Side-chain swaps in a nanobody against an Immunity protein 35 domain-containing protein

Target, Immunity protein 35 domain-containing protein: MIQLEEARRRVEAVLASDEEPVAITHELEVVEGWLFCFQSLRYLQSGEISDALAGNGPIFVDRHTGEQHALGTAYPPEDALRQHLASRALPSDAAAADF

Starting nanobody, numbered sequentially along its chain: EVQLLESGGGEVQPGGSLRLSCAASGFTFSTALMSWYRQAPGKQREWVSVILDETAIDYAESVKGRFTISRDNAKNTLYLQMSSLRAEDTAVYYCTSRELDRGLGRPGPEYWGQGTLVTVKP

The two are predicted to dock like this:
Amino acid sequence: MIQLEEARRRVEAVLASDEEPVAITHELEVVEGWLFCFQSLRYLQSGEISDALAGNGPIFVDRHTGEQHALGTAYPPEDALRQHLASRALPSDAAAADF
Amino acid sequence: EVQLLESGGGEVQPGGSLRLSCAASGFTFSTALMSWYRQAPGKQREWVSVILDETAIDYAESVKGRFTISRDNAKNTLYLQMSSLRAEDTAVYYCTSRELDRGLGRPGPEYWGQGTLVTVKP
């Protein structure tokens, strides 16, 4: 089981590999761990929509496993997490023929 | 009553150094996105640097390696350490603050100081 500071550090490390600076804009604690929302530092500074990152869905960090999961951008962060967790709980998820 | 008050400008020789300060009040400084802009005579205002926190800093290419942005949240003060100054750095330097819409990851209202003049003499 990990703590918030470690979870944040791991997400920051992943985000630091980008060509341009990215900022964590929101941290949300949930029962299962944390959600980290992020955006281009340039967009936050400029206000120009053309500077905004695309495909920057929130990163979920599981407090028990420490695993990170990039969620999609199609839903608000909590809804995206709820769908992610529901898909893990389904008995047939492992039977999905992704392979 | 947001106030941003720049100081530290002045005249300096090429290759010299200056440290600009921006004293802030009237908002929650520690969570604001802080920036420096500059405007040279007859030119468009240009972005110089931005800081949110120690992990979220960026610089314009023209100043990278020569300027360092920092902030002291205990003193509500933003800094710009300028080194290896060149004639092209002559400008009025502006401190700005921007609130963020944290949940949407979007910029909010932006506030500007009155500026401080930096002159790099030939």

Every structure and binding effect described here is predicted by computation, not measured.

1. The starting nanobody is the first template. In its CDR3, Arg102 rests against target His26 and Gly105 grazes target Thr25, Gln39, Tyr43 and Leu44, while Ile57 in CDR2 brushes target Pro21 and Leu41. What does Ile57Ala + Arg102Leu + Gly105Leu do?

Prediction: The variant is predicted to be strongly deleterious. No reliable bound arrangement emerges. Leucine may be too bulky for the glycine's place, but the three swaps cannot be judged separately.

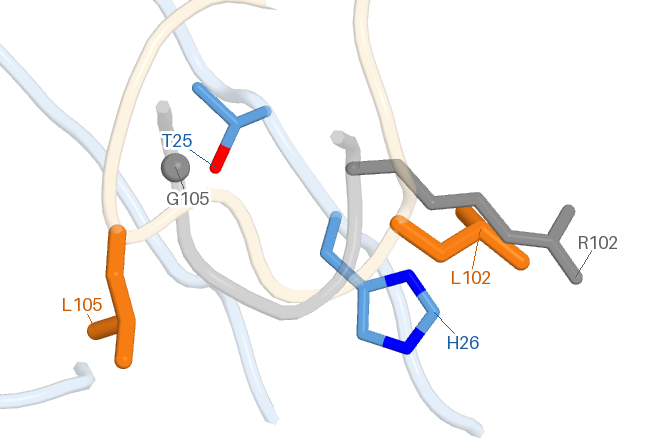
Gly105Leu and Arg102Leu near target Thr25 and His26, with old side chains gray, new ones orange and target residues blue. Throughout, dashed lines are the polar contacts of just the one model drawn; the discussion ignores those that don't recur across predictions.

2. Arg106 in CDR3 makes only glancing contact with Tyr43 and Leu44 on a target helix. How does Arg106Ser fare?

Prediction: This swap is predicted to impair binding severely, leaving the nanobody's placement uncertain. The arginine's slight contacts do not explain so large an effect; it may help shape the loop.

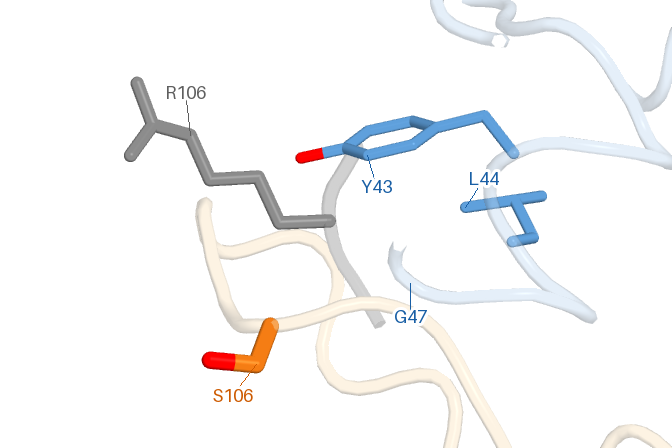
Arg106Ser with target Tyr43, Leu44 and Gly47.

3. Thr55 in CDR2 lightly touches target Glu12 and Val22, and Gly103 in CDR3 just reaches target His26. What follows from Thr55Lys + Gly103Gln?

Prediction: The predicted effect is positive, and this variant becomes the template. Lys55 lies against target Glu12, and Gln103 against target His26. Lysine plausibly suits its acidic neighbor, while glutamine offers the histidine ring a surface that glycine lacks. Either swap, or both, could account for the gain.

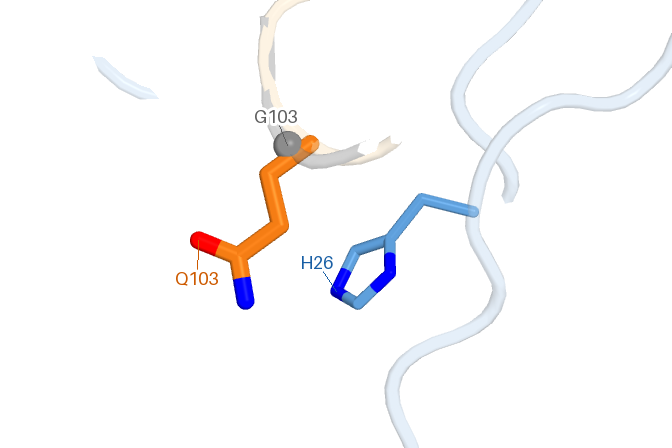
Gly103Gln beside target His26.

4. Leu33 in CDR1 contacts target Leu44 and Gln45, Val50 in CDR2 contacts target Leu41 and Gln45, and Arg98 in CDR3 hydrogen-bonds to the target backbone at Leu44 and Gln45. What is the effect of Leu33Ile + Val50Tyr + Arg98Gln?

Prediction: The combination is predicted to be highly deleterious, with no dependable model of the complex. Glutamine may fall short of the backbone that arginine reaches, and tyrosine or the branched isoleucine may crowd the helix.

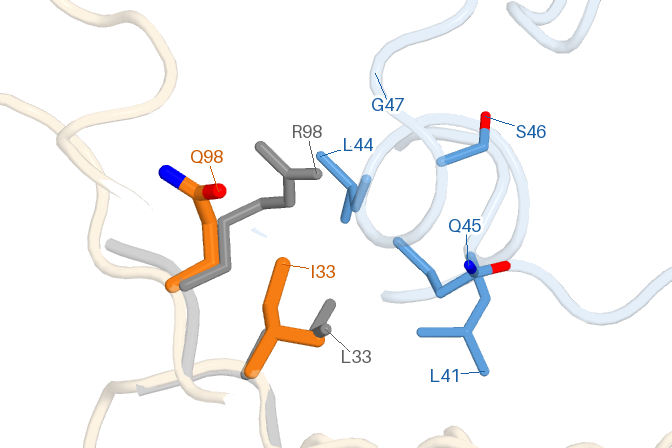
Arg98Gln and Leu33Ile with target Leu41, Leu44, Gln45, Ser46 and Gly47.

5. Binder Val50 sits against target Leu41 and Gln45, binder Gln103 against target His26, and Pro107 of CDR3 against target Tyr43, Leu44 and Gly47. What happens with Val50Leu + Gln103Thr + Pro107Val?

Prediction: The predicted effect is strongly negative. Leu50 keeps the same partners, but Thr103 only skims His26 and Val107 retains only Leu44. Binder Ala56 also loses target Ala23. Looser CDR3 packing is a likely cause, perhaps along with losing proline's rigidity.

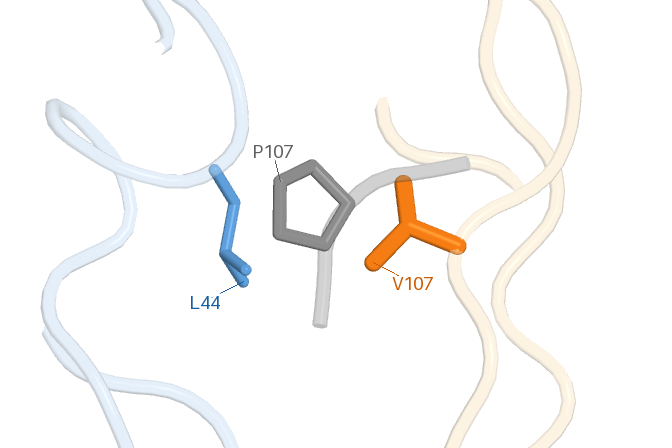
Pro107Val next to target Leu44.

6. Ser35 in CDR1 grazes target Gln45, binder Ile57 brushes target Leu41, and binder Arg98 bonds to the target helix's backbone. How does Ser35Thr + Ile57Glu + Arg98Ser compare with the template?

Prediction: These swaps are predicted to impair binding greatly, and no convincing docking results. Serine is probably too short to replace arginine's hydrogen bonds, and glutamate brings a charge near a hydrophobic leucine, though neither effect is isolated.

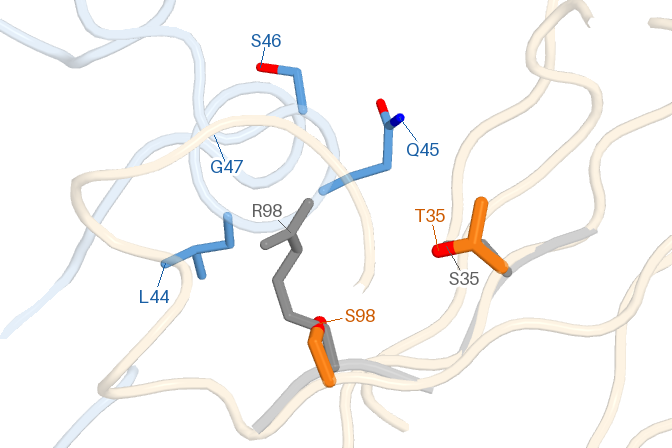
Arg98Ser and Ser35Thr with target Leu44, Gln45, Ser46 and Gly47.

7. In the current template, binder Arg102 lies against Thr25 on a target strand and hydrogen-bonds to it through its own backbone. What does Arg102Asn change?

Prediction: A large negative effect is predicted. Asn102 makes its backbone hydrogen bond to target His26 instead, and binder Gln103 loses its packing against that histidine. The long arginine side chain seems to keep this part of CDR3 aligned with the strand.

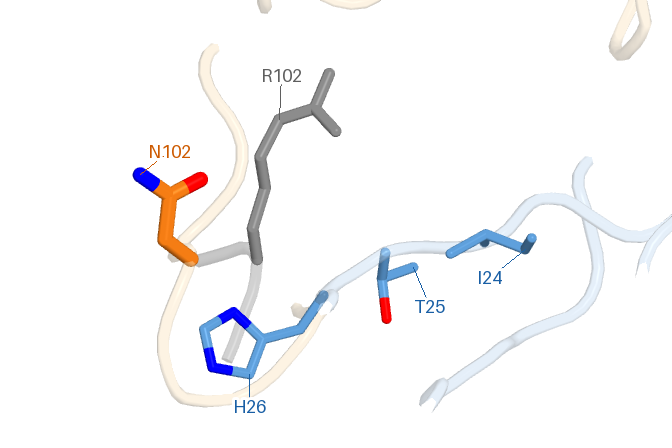
Arg102Asn alongside target Ile24, Thr25 and His26.

8. Binder Lys55 contacts target Glu12, binder Arg102 holds target Thr25, and Asp101 in CDR3 has no consistent target partner. What comes of Lys55Thr + Asp101Arg + Arg102Leu?

Prediction: The variant is predicted to be severely deleterious and cannot be placed reliably on the target. Replacing two contacting side chains may be enough to explain this, although the charge reversal at 101 could also disturb the loop.

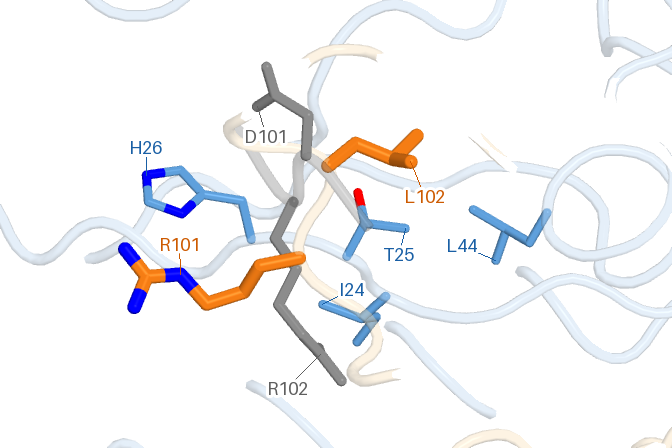
Arg102Leu and Asp101Arg with target Ile24, Thr25, His26 and Leu44.

9. Binder Gln103 leans on target His26, and binder Gly105 passes close to target Thr25, Gln39, Tyr43 and Leu44. What about Gln103Gly + Gly105Pro?

Prediction: The pair is predicted to impair binding sharply, with no well-defined complex. Glycine removes the side chain that meets His26, and proline may forbid a backbone shape the loop needs at 105.

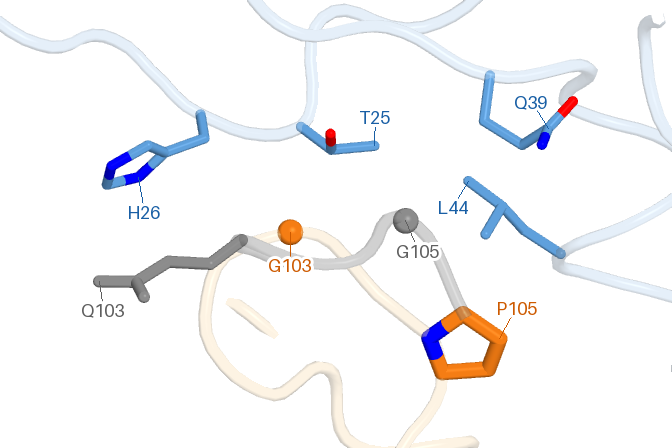
Gly105Pro and Gln103Gly with target Thr25, His26, Gln39 and Leu44.

10. Binder Ile57 has a faint contact with target Leu41, while binder Pro107 nestles against target Tyr43, Leu44 and Gly47. How does Ile57Leu + Pro107Asp turn out?

Prediction: Its predicted effect is strongly negative, and the binding geometry is unresolved. A charged aspartate probably suits this largely nonpolar patch poorly, though a contribution from Leu57 cannot be excluded.

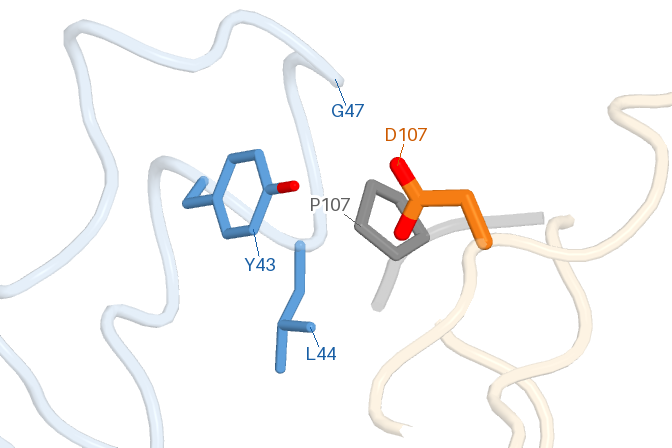
Pro107Asp with target Tyr43, Leu44 and Gly47.

11. Binder Arg98 donates hydrogen bonds to the backbone of target Leu44 and Gln45. What does Arg98Tyr do on its own?

Prediction: Tyrosine is predicted to be highly deleterious, yielding no trustworthy bound structure. Its rigid ring and lone hydroxyl presumably cannot imitate the way arginine reaches neighboring carbonyls at a helix end.

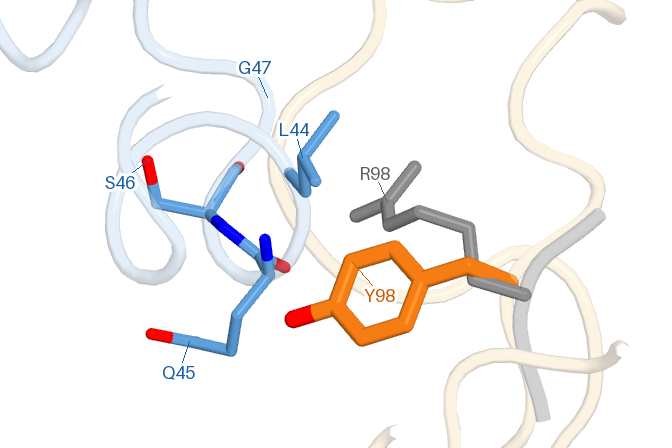
Arg98Tyr with target Leu44, Gln45, Ser46 and Gly47.

12. Glu110 in CDR3 only brushes target Gln45. What is expected of Glu110Tyr?

Prediction: The swap is predicted to impair binding greatly, and the nanobody has no clear position on the target. That faint contact does not account for the result. The glutamate might instead support the conformation of CDR3.

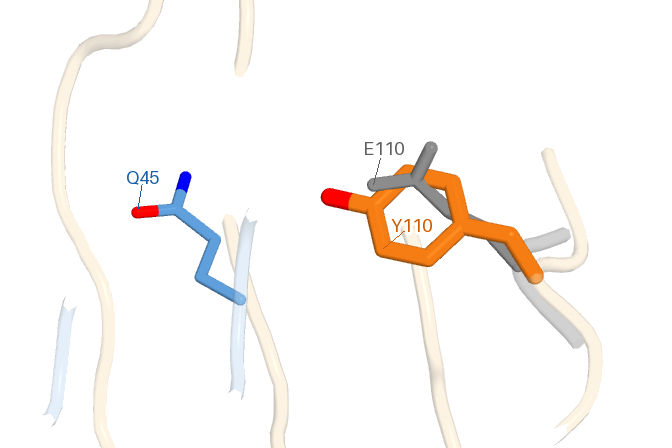
Glu110Tyr near target Gln45.

13. Leu52 in CDR2 is in marginal contact with Ala23 and Ile24 on the target strand. How does Leu52His fare?

Prediction: The predicted effect is large and negative, with no credible complex to inspect. A polar ring may fit this nonpolar neighborhood less well than leucine, but the light contacts offer little evidence.

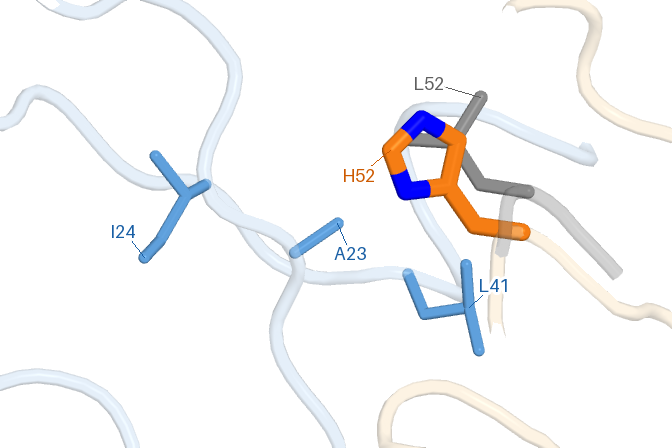
Leu52His with target Ala23, Ile24 and Leu41.

14. Asp58 in CDR2 rests on target Pro21; its salt bridge to target Arg42 in the starting design is absent from the current template. What does Asp58Arg do?

Prediction: It is predicted to be beneficial, and the variant becomes the template. Arg58 keeps Pro21 and also lies against target Leu41 and Arg42. The longer side chain's extra packing apparently outweighs having its positive charge close to that of Arg42.

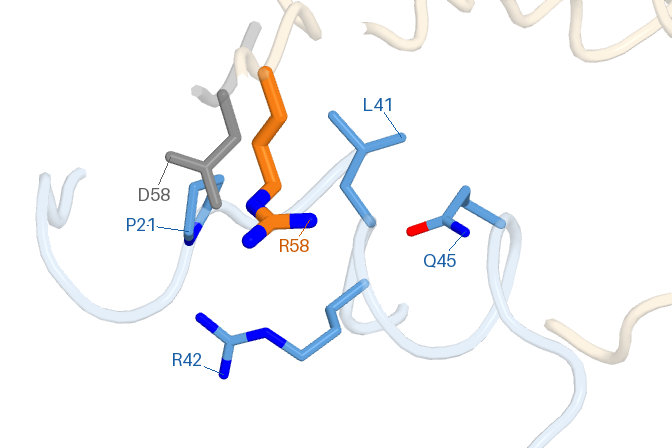
Asp58Arg with target Pro21, Leu41, Arg42 and Gln45.

15. Binder Gln103 now contacts target His26 and hydrogen-bonds to target Glu78. What happens when Gln103Gly restores the starting residue?

Prediction: The reversion is predicted to be strongly deleterious. Gly103 hardly reaches His26, the Glu78 bond is gone, and binder Arg102 loses its packing and hydrogen bonds with target Thr25. A side chain at 103 thus appears to steady its neighbor as well as making contacts of its own.

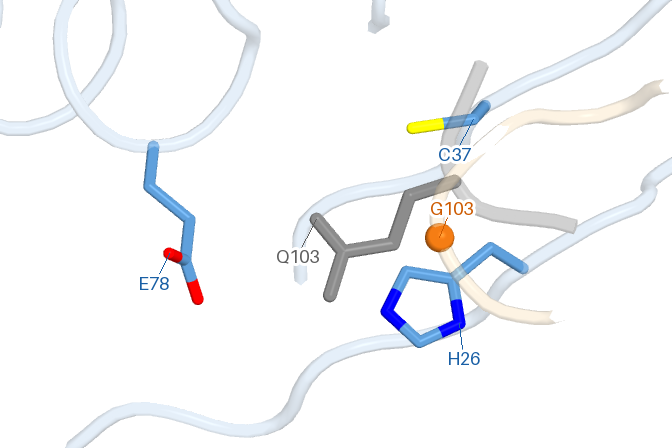
Gln103Gly with target His26, Cys37 and Glu78.

16. Binder Arg98 still bonds to the target backbone at Leu44 and Gln45. What is the effect of Arg98Met, which keeps a long, flexible side chain?

Prediction: Methionine is predicted to impair binding severely. It merely grazes Leu44, and other links disappear: the hydrogen bond from framework Tyr37 to target Gln45, the salt bridge from binder Lys55 to target Glu12, and the backbone hydrogen bond from binder Gly105 to target Gln39. Length alone seems insufficient without arginine's charged, hydrogen-donating tip.

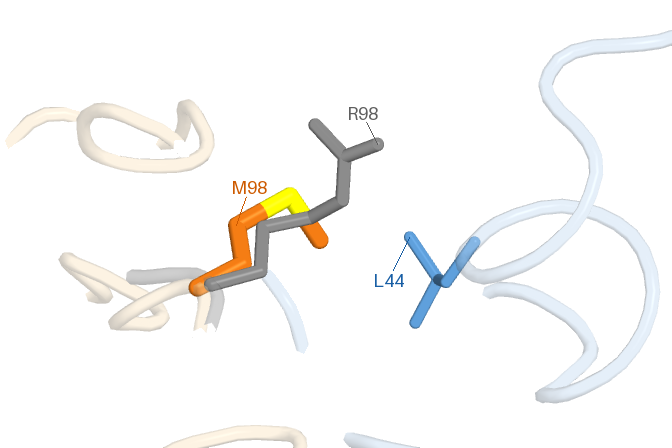
Arg98Met beside target Leu44.

17. Ala56 in CDR2 contacts target Ala23 and Leu41, Leu100 in CDR3 contacts target Leu44, and binder Gln103 engages target His26 and Glu78. What results from Ala56Phe + Leu100Ile + Gln103Val?

Prediction: The combination is predicted to improve binding and becomes the template. Phe56 adds target Val22 to the alanine's partners, Ile100 keeps Leu44, and Val103 keeps His26 while trading the Glu78 bond for contact with target Pro77. Binder Leu33 gains target Leu41, binder Leu52 gains target Thr25, and binder Lys55 comes near the like-charged target Arg8. Target Gln45 loses its hydrogen bond with binder Tyr37 and its packing with binder Trp47 and Val50. Broader hydrophobic contact probably outweighs these costs, though no single swap can take the credit.

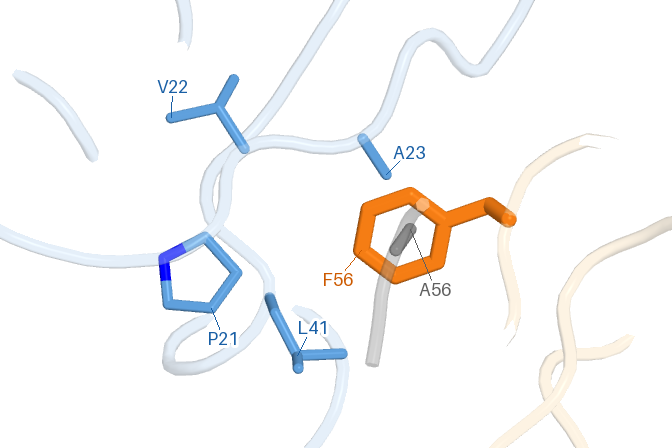
Ala56Phe with target Pro21, Val22, Ala23 and Leu41.

The best design overall is variant 17, which carries Thr55Lys + Ala56Phe + Asp58Arg + Leu100Ile + Gly103Val relative to the start. Together these swaps are predicted to improve binding greatly, and the interface is modelled with confidence.

Final nanobody: EVQLLESGGGEVQPGGSLRLSCAASGFTFSTALMSWYRQAPGKQREWVSVILDEKFIRYAESVKGRFTISRDNAKNTLYLQMSSLRAEDTAVYYCTSREIDRVLGRPGPEYWGQGTLVTVKP

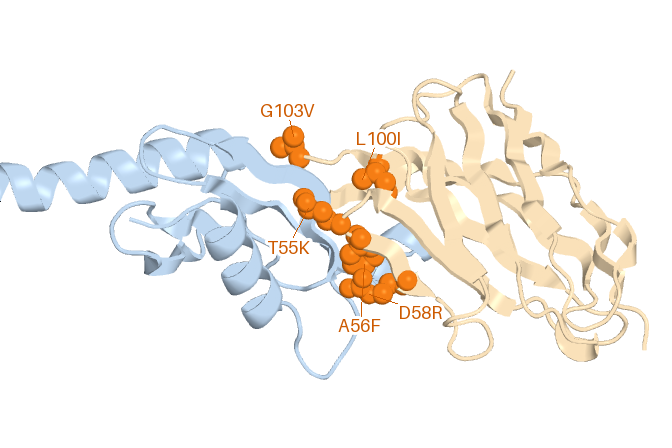
The whole final complex, with the target pale blue, the binder pale orange and side chains that differ from the start as orange spheres.

The predictions favor a binder that holds both the target helix from Leu41 to Ser46 and the target strand from Val22 to His26. At the helix, they favor arginine at binder position 98, bonding to the target backbone, with nonpolar binder residues Leu33, Val50, Ile100 and Pro107 covering the helix's side chains. At the strand, they favor binder Arg102 and Leu52 against target Thr25, and glutamine or valine at 103 against target His26. Binder Phe56 spans strand and helix, and binder Gly105 bonds through its backbone to target Gln39. The support for those two residues, as for Lys55, Ile100 and Val103, comes only from combined swaps. Binder Arg58 is favored on its own, although it is not among the final model's main contacts.

The predictions argue against tyrosine or methionine at binder position 98, asparagine at 102, glycine at 103 and histidine at 52, and less directly against replacing Gly105 or Pro107. They also favor keeping binder Arg106 and Glu110: a residue that scarcely meets the target is not necessarily free to change.